The target is a YlbF family regulator from Oscillospiraceae, and the sequence used here may represent one domain of the protein.

Target sequence: MNIIDETRALGRTLQQDPRYDRLQEATAKCDKDKELQDLIGNFNLLRMNLNAEMQKNPQDTDKINQMKADLQKAYDATMENANMTQYSVAQKEMQDLLNRMAGILNQCAQGADPATADYNPCTHDCSTCGGGCH

Starting binder sequence: MSKKEMIEYLKAQLAILQMEFRNLTYRYYENGDGDETEEVIRRMRRIYYMMFMIQMMLILLLA

A model of the two together, with the target as the first chain:
Amino acid sequence: MNIIDETRALGRTLQQDPRYDRLQEATAKCDKDKELQDLIGNFNLLRMNLNAEMQKNPQDTDKINQMKADLQKAYDATMENANMTQYSVAQKEMQDLLNRMAGILNQCAQGADPATADYNPCTHDCSTCGGGCH
Amino acid sequence: MSKKEMIEYLKAQLAILQMEFRNLTYRYYENGDGDETEEVIRRMRRIYYMMFMIQMMLILLLA
């Protein structure tokens, strides 16, 4: 088996991982959530209105500041939606898996022993993240 | 991560997703088969919410 065949086998294993199914499920729930779709639409409308106001000459600074505050509130409401939150968690879990897989492969390409190579995410090893851990 | 570094990271991530979304859109309009069309739509839906979240964050950071 050559390296490309093993990579395709890895792809098949990835699609069997629960994280893959959880992301697909979260996506479908977002698609069916009418309240979320209304929140997304409202954010986009406020963004368009803010852009139009910012194109005016002279600009109405008080109106623009209020529109930015309204946009922040729309963002907060959208991200607090249960299905959007579930999507965000599922996406992060998939991304963390992909980052770990890529990290292991990168270390091996640089000569690390495959039996022990592993990616150390920032939450586990703050020294390798340049002090950005929280 | 500084605000500037976060903005650049998000822009880079958005560009990657937008390119993939555009490529899927192109495949959708070229594709007459139902099965491939459904796969393309599913892939577009998976990407859509991530692109939207990144767009929202960028708008607020740059505002």
């Amino acid at each position: 088996m050559n390296i490309i065949d093993e990579t395709r086998a890895l792809g098949r294993t990835l699609q069997q991982d629960p994280r893959y199914d959880r992301l697909q499920e979260a996506t479908a729930k977002c698609d069916k959530d009418k309240e979320l779709q209304d929140l997304i639409g409202n954010f986009n409308l406020l963004r368009m209105n803010l852009n139009a106001e910012m194109q005016k000459n002279p600009q109405d600074t008080d109106k623009i500041n209020q529109m930015k505050a309204d946009l922040q509130k729309a963002y907060d409401a959208t991200m607090e939606n249960a299905n959007m939150t579930q999507y965000s968690v599922a996406q992060k879990e998939m991304q963390d898996l992909l980052n770990r897989m890529a990290g292991i492969l990168n270390q091996c390409a640089q000569g690390a022993d495959p039996a022990t190579a592993d990616y150390n995410p920032c939450t586990h090893d703050c020294s390798t993240c340049g002090g950005g851990c929280h | 991560m500084s605000k500037k570094e976060m903005i650049e990271y998000l822009k880079a991530q958005l560009a990657i997703l937008q390119m993939e979304f555009r490529n899927l859109t192109y495949r959708y309009y070229e594709n007459g088969d139902g099965d491939e069309t459904e796969e393309v739509i599913r892939r577009m839906r998976r990407i859509y919410y991530m692109m939207f979240m990144i767009q929202m964050m960028l708008i607020l950071l740059l505002a």

The site is helical. It runs from a largely polar patch around target Q24, D31 and Q37, across a hydrophobic stretch that includes I40, F43, M79, M84 and Y87, to K68, L71, Q72 and Y75. The binder lays its second helix along this surface, with R45, R46 and Y49 at the polar end, F52, M53 and M56 in the middle, and I59, L60 and the terminal A63 at the far end.

All structures and binding outcomes described here come from computational prediction, not measurement. Each candidate carries changes to the parent, the best binder so far, and is compared with it.

## Candidate 1

When R45Y, R46Y and Y49F are put into the binder, predicted affinity falls sharply. In the parent, R45 forms a salt bridge with target D31, R46 hydrogen-bonds to target Q24, and Y49 bonds to target D31 and Q37. The candidate has no reliable modelled pose. Losing two positive charges and a hydroxyl at the polar patch is a plausible cause, but the three effects cannot be separated.

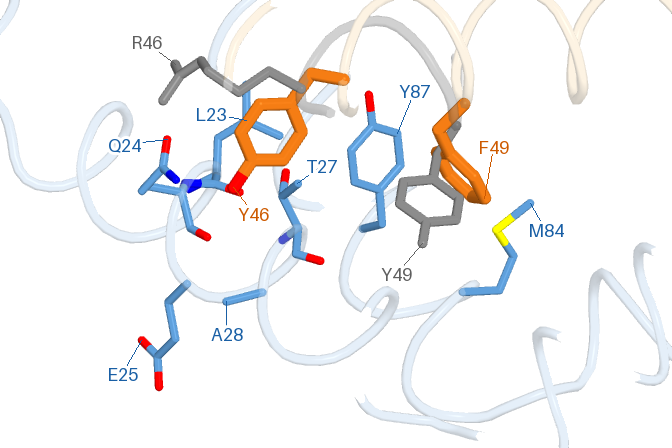
Y49F and R46Y are laid onto the parent's pose near target L23, Q24, M84 and Y87, with old side chains gray, new ones orange and target residues blue. Only one of the repeated predictions is pictured each time, with dashes for its possible hydrogen bonds; a bond that most other predictions lack is treated as absent in the text.

## Candidate 2

With R46M, M53E and A63S present, the binder's predicted hold loosens greatly. M46 still touches target L23 but lacks arginine's bond to Q24, and S63 only grazes target K68. E53 gains a hydrogen bond to target S88 while losing M79. A carboxylate beside target M84 and Y87 may be costly, since this hydrophobic surface offers little to compensate a charge.

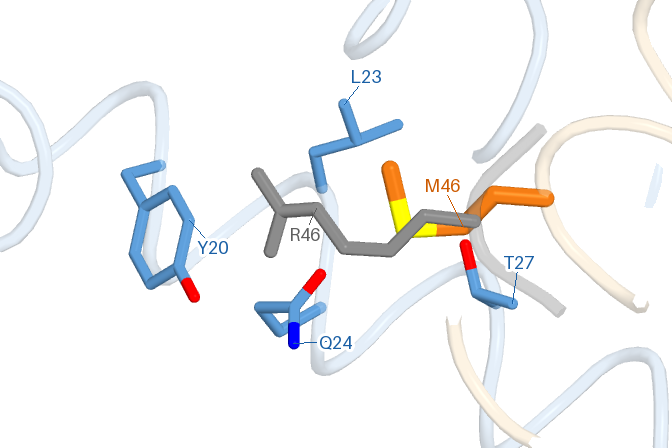
R46M is shown with target Y20, L23, Q24 and T27.

## Candidate 3

The F52V variant's predicted affinity increases. F52, in the middle of the binding helix, contacts target I40, F43 and M84, whereas valine touches only I40. Nearby, binder Y49 gains a hydrogen bond to the backbone of target C30 and binder M56 reaches I40, although each gives up another contact. The smaller side chain may let the helix settle more comfortably. This candidate becomes the parent.

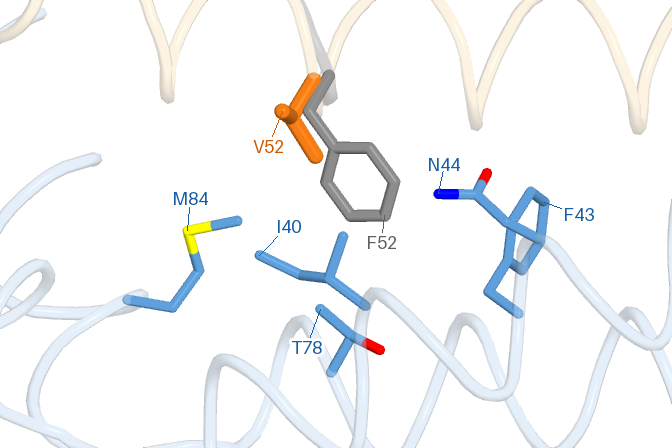
F52V is shown with target I40, F43 and M84.

## Candidate 4

For the R46L, Y49T and A63Y variant, predicted affinity falls relative to the parent. The binder adopts a different pose. T49 touches only target I40, losing tyrosine's hydrogen bonds to C30, D31 and Q37. L46 lies against target T27, C30 and Y87 without polar bonds, and Y63 scarcely meets K68. Threonine is probably too short to reach tyrosine's partners.

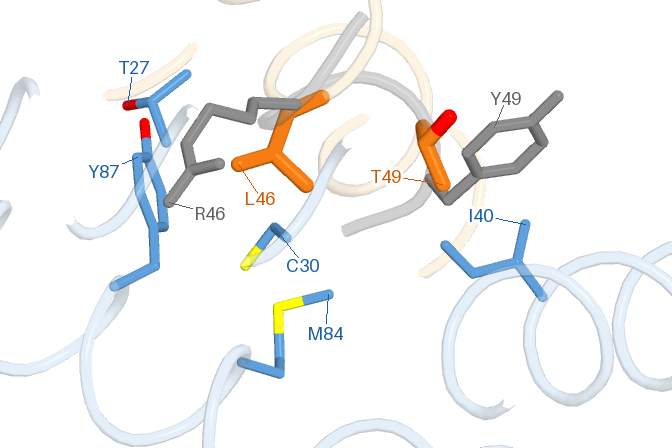
Y49T and R46L are shown near target T27, C30, I40 and Y87, with the parent laid onto the new pose.

## Candidate 5

Putting Y49F, I59V and L60M into the binder lowers predicted affinity steeply. No dependable pose emerges. Phenylalanine keeps the ring at position 49 but lacks the hydroxyl that bonds to the target's polar patch. That loss is a likely contributor, although the other changes also alter residues that contact the target, I59 at F43 and R47, and L60 at L71, Q72 and Y75.

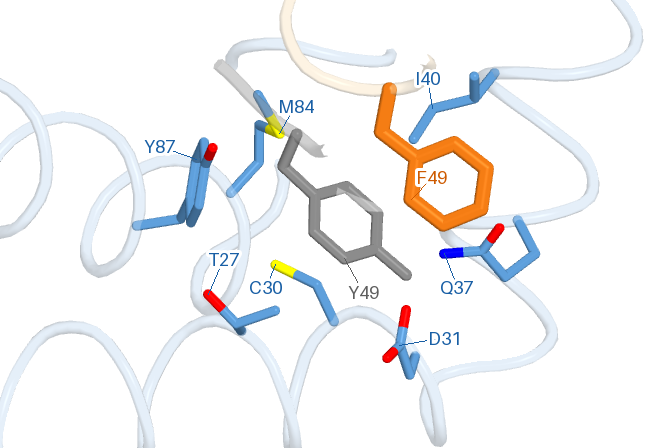
Y49F is shown with target C30, D31, Q37 and Y87.

## Candidate 6

Provided M1Y, R46I and I47Y are present, the binder's hold is expected to loosen markedly. Neither new tyrosine makes a lasting target contact. I46 rests on target L23 and T27 but loses arginine's hydrogen bonds to Y20 and Q24, and binder Y49, M50 and A63 each lose a packing contact. These scattered losses do not identify a single cause.

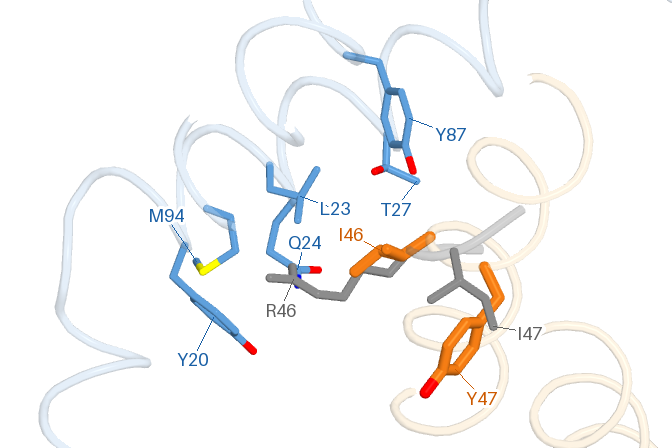
R46I and I47Y are shown with target Y20, L23, Q24, T27 and Y87.

## Candidate 7

The I59V variant's predicted affinity is essentially maintained. Valine is one carbon smaller than isoleucine and contacts the same target residues, F43 and R47, so the extra carbon appears dispensable. This points toward Y49F or L60M as the source of the loss in candidate 5. The parent keeps I59.

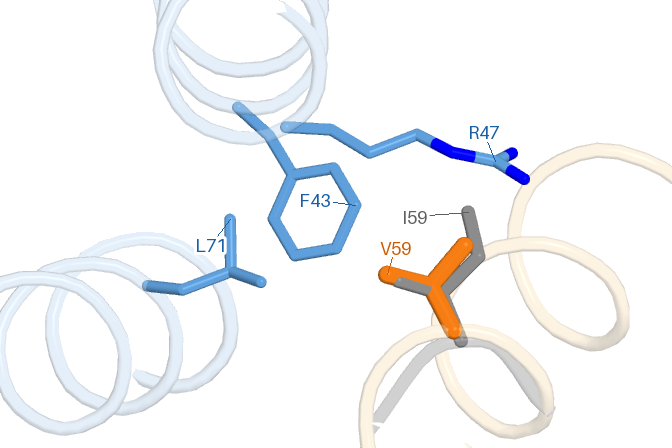
I59V is shown with target F43, R47 and L71.

## Candidate 8

For the R42T, Y49K and L60Y variant, predicted affinity drops far below the parent's. The model finds no trustworthy pose. R42 only brushes target Q24 in the parent, so the other changes are likelier causes. Lysine could in principle pair with target D31 but cannot reproduce the ring packing of Y49, and Y60 may crowd target L71 and Y75.

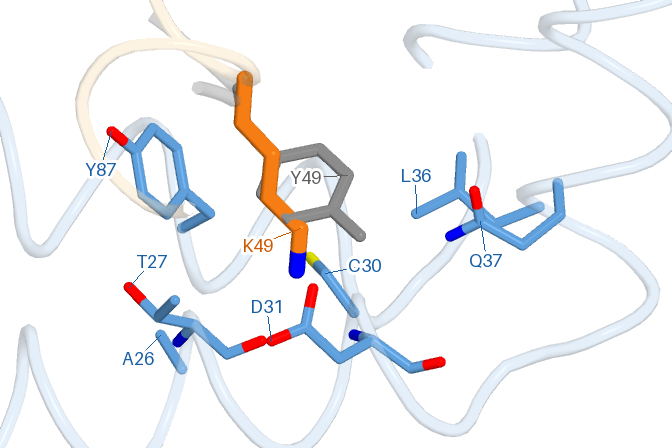
Y49K is laid onto the parent's pose near target C30, D31, Q37 and Y87.

## Candidate 9

When M1L, R42I and I59G enter the binder, predicted affinity falls heavily. The pose shifts, and the backbone of L1 bonds to target K68. I42 and G59 make no persistent contact, and binder R46 loses target Y20 and L23. Glycine has no side chain to cover target F43 and R47 and tends to destabilize helices, either of which could contribute.

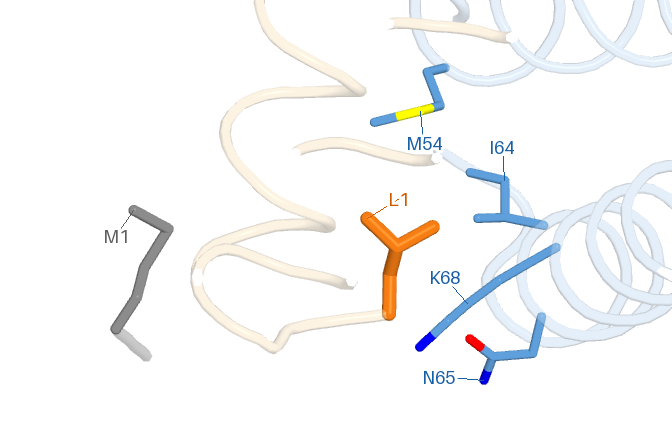
M1L is shown near target M54, I64, N65 and K68, with the parent laid onto the new pose.

## Candidate 10

With R46Q, L60I and A63L present, the binder's predicted hold tightens. Q46 gives up target Y20 and Q24 but keeps its contact with L23 and its backbone bond to Y87. I60 meets the same residues as leucine. L63 reaches target L71 as well as K68, extending hydrophobic coverage at the binder's end. That may explain the gain, though it is not isolated. All three changes pass into the new parent.

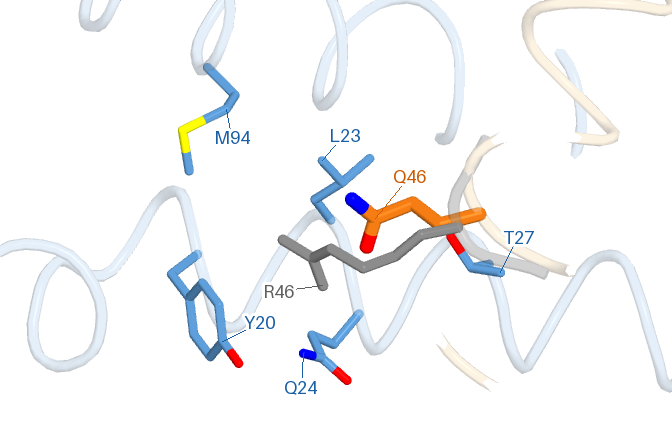
R46Q is shown with target Y20, L23, Q24 and T27.

## Candidate 11

The Q46K, M53I and M57K variant's predicted affinity is about unchanged. K46 adds a hydrogen bond to target Q24 and a contact with T27. I53 loses target S88 but preserves hydrophobic packing against M79, M84 and Y87, while K57 retains only a marginal contact with Y75. Gains and losses may cancel, or each may be small. The parent is retained.

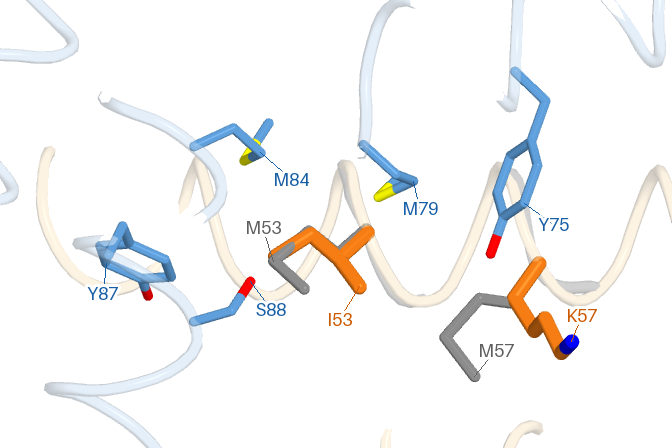
M53I and M57K are shown with target Y75, M79, M84, Y87 and S88.

## Candidate 12

For the Y49R, I59H and I60L variant, predicted affinity falls far below the parent's. The complex cannot be modelled with confidence. Arginine can donate hydrogen bonds but may not fit where tyrosine lies against target T27, C30 and Y87. Histidine also brings a polar ring to the position facing target F43 and R47, so the cause remains uncertain.

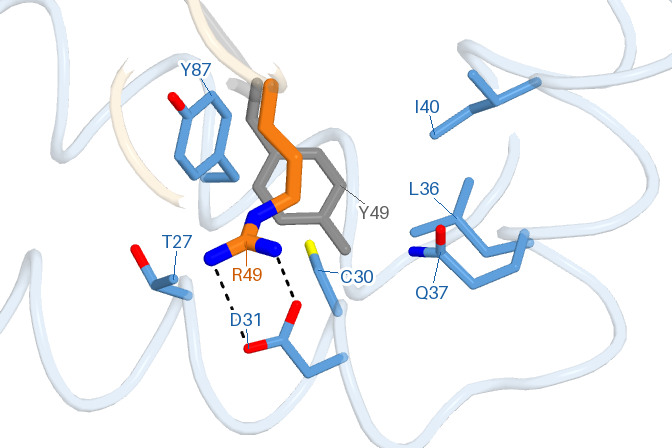
Y49R is shown with target T27, C30, D31, Q37 and Y87.

## Candidate 13

Introducing Q46Y, M50V and I60T reduces predicted affinity severely. The pose shifts, and Y46 meets target I40 instead of L23 and Y87. V50 still touches target Y87 but loses its backbone bond there and its contact with Q91. T60 no longer engages target L71, Q72 or Y75. The small, polar threonine probably suits that patch poorly, though contacts suffer at both ends of the site.

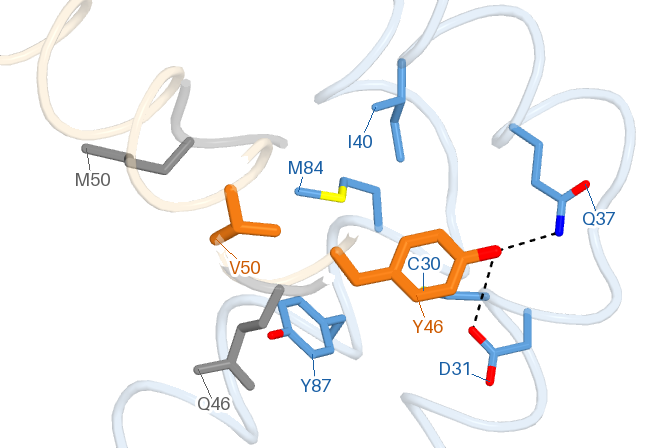
Q46Y and M50V are shown near target I40, M84 and Y87, with the parent laid onto the new pose.

## Candidate 14

Provided Q46K, M53I and I59A are present, the binder's hold is expected to stay about level. K46 and I53 make the same contacts as in candidate 11, and A59 still reaches target F43 and R47. A methyl group, which also favors a helix, thus appears sufficient at position 59 in this combination. None of the changes is carried forward.

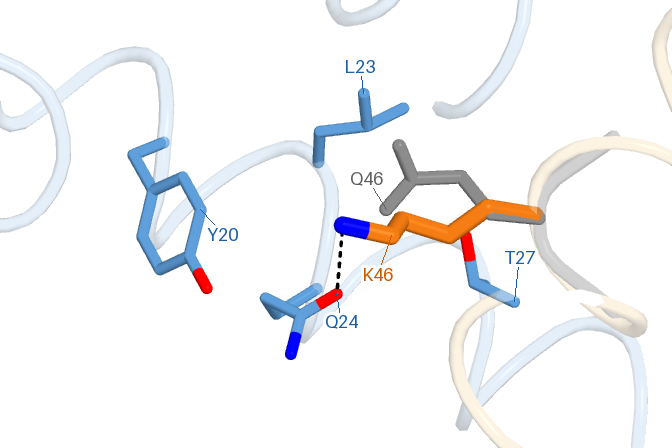
Q46K is shown with target Y20, L23, Q24 and T27.

## Candidate 15

The Y48H, M56L and I60F variant's predicted affinity decreases sharply. The binder takes up another pose, in which H48 and F60 lack stable contacts. L56 only skims target Y75, whereas methionine spans F43, Y75 and T78. Y48 is peripheral in the parent, so a poor fit of branched leucine or bulky phenylalanine near target Y75 is the likelier explanation.

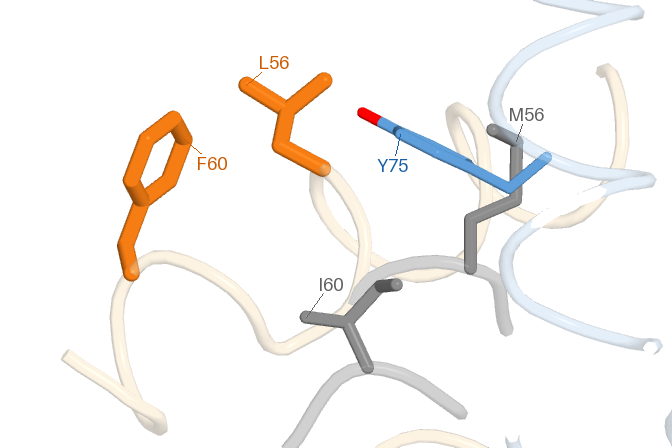
M56L and I60F are shown with target Y75, with the parent laid onto the new pose.

## Candidate 16

For the Q46M, I59M and I60V variant, predicted affinity falls relative to the parent. M46 adds contacts with target Y20 and Q24, and M59 keeps F43 and R47. V60, however, touches only target Y75, losing L71 and Q72, and binder Y49 loses its bond to the backbone of target C30. Valine may be too short to fill the space at position 60.

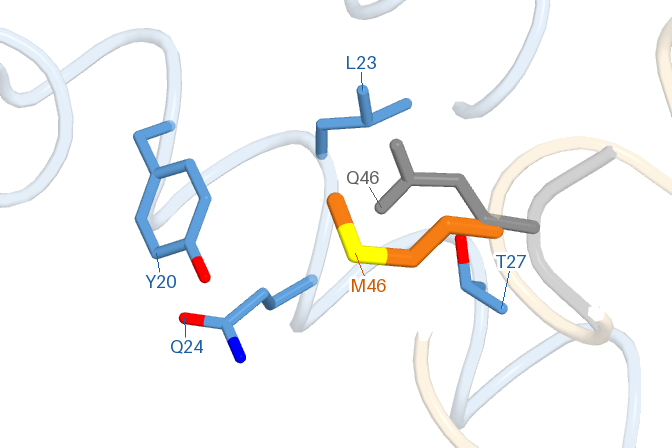
Q46M is shown with target Y20, L23, Q24 and T27.

## Candidate 17

When I60L is put into the binder, predicted affinity holds roughly steady. Leucine contacts target L71, Q72 and Y75 just as isoleucine does. Binder M56 regains target I40, while L63 loses L71. The two isomers appear interchangeable, suggesting that the gain in candidate 10 owes more to R46Q or A63L. The parent keeps I60.

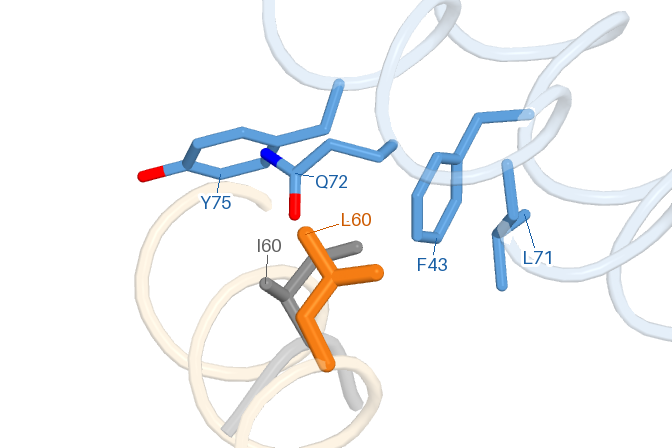
I60L is shown with target F43, L71, Q72 and Y75.

## Candidate 18

With Q46K alone, the binder's predicted hold stays about the same. Lysine trades glutamine's contact with target L23 for Q24 and T27, and the backbone bond to Y87 persists. A positive charge at this position appears to offer no clear benefit, and the parent keeps Q46.

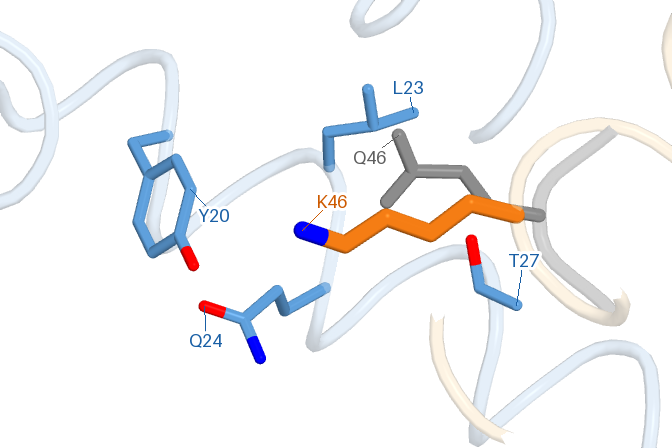
Q46K is shown with target Y20, L23, Q24 and T27.

## The final design

The best design overall is candidate 10, which differs from the start by R46Q, F52V, L60I and A63L. Its predicted binding is better than the starting binder's, and its interface is modelled with confidence.

Final binder sequence: MSKKEMIEYLKAQLAILQMEFRNLTYRYYENGDGDETEEVIRRMRQIYYMMVMIQMMLIILLL

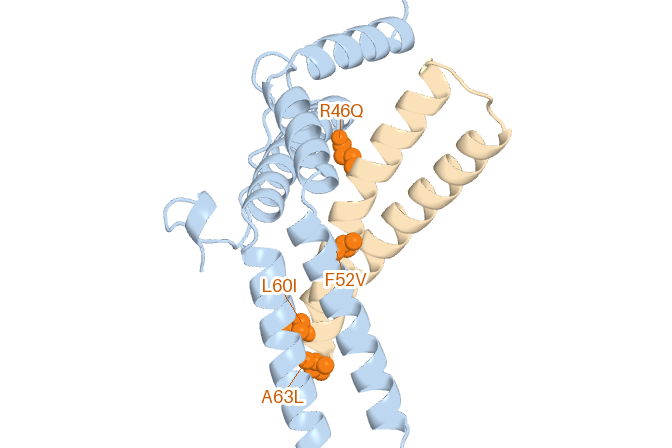
The final complex shows the target in pale blue and the binder in pale orange, with side chains that differ from the start as orange spheres.

At the polar end, the predictions favor tyrosine at binder position 49, with its ring against target T27, C30 and Y87 and hydrogen bonds to C30, D31 and Q37. Every candidate replacing it fares worse, although each carries other changes. Binder R45 supplies a salt bridge to target D31. Position 46 accepts glutamine or lysine, while hydrophobic and aromatic replacements appear only in candidates with weaker predicted binding.

In the middle, the predictions favor valine over phenylalanine at position 52, the only improvement traced to a single change. Position 53 suits methionine or isoleucine against target M79, M84 and Y87. Binder M50 and M56 are best retained, though each is replaced only once and in combination.

At the far end, position 60 favors leucine or isoleucine against target L71, Q72 and Y75, and leucine at 63 may add useful coverage. Position 59 tolerates isoleucine, valine and apparently alanine. On the evidence of combined changes, the predictions argue against glutamate at 53, glycine at 59, and smaller or aromatic side chains at 60.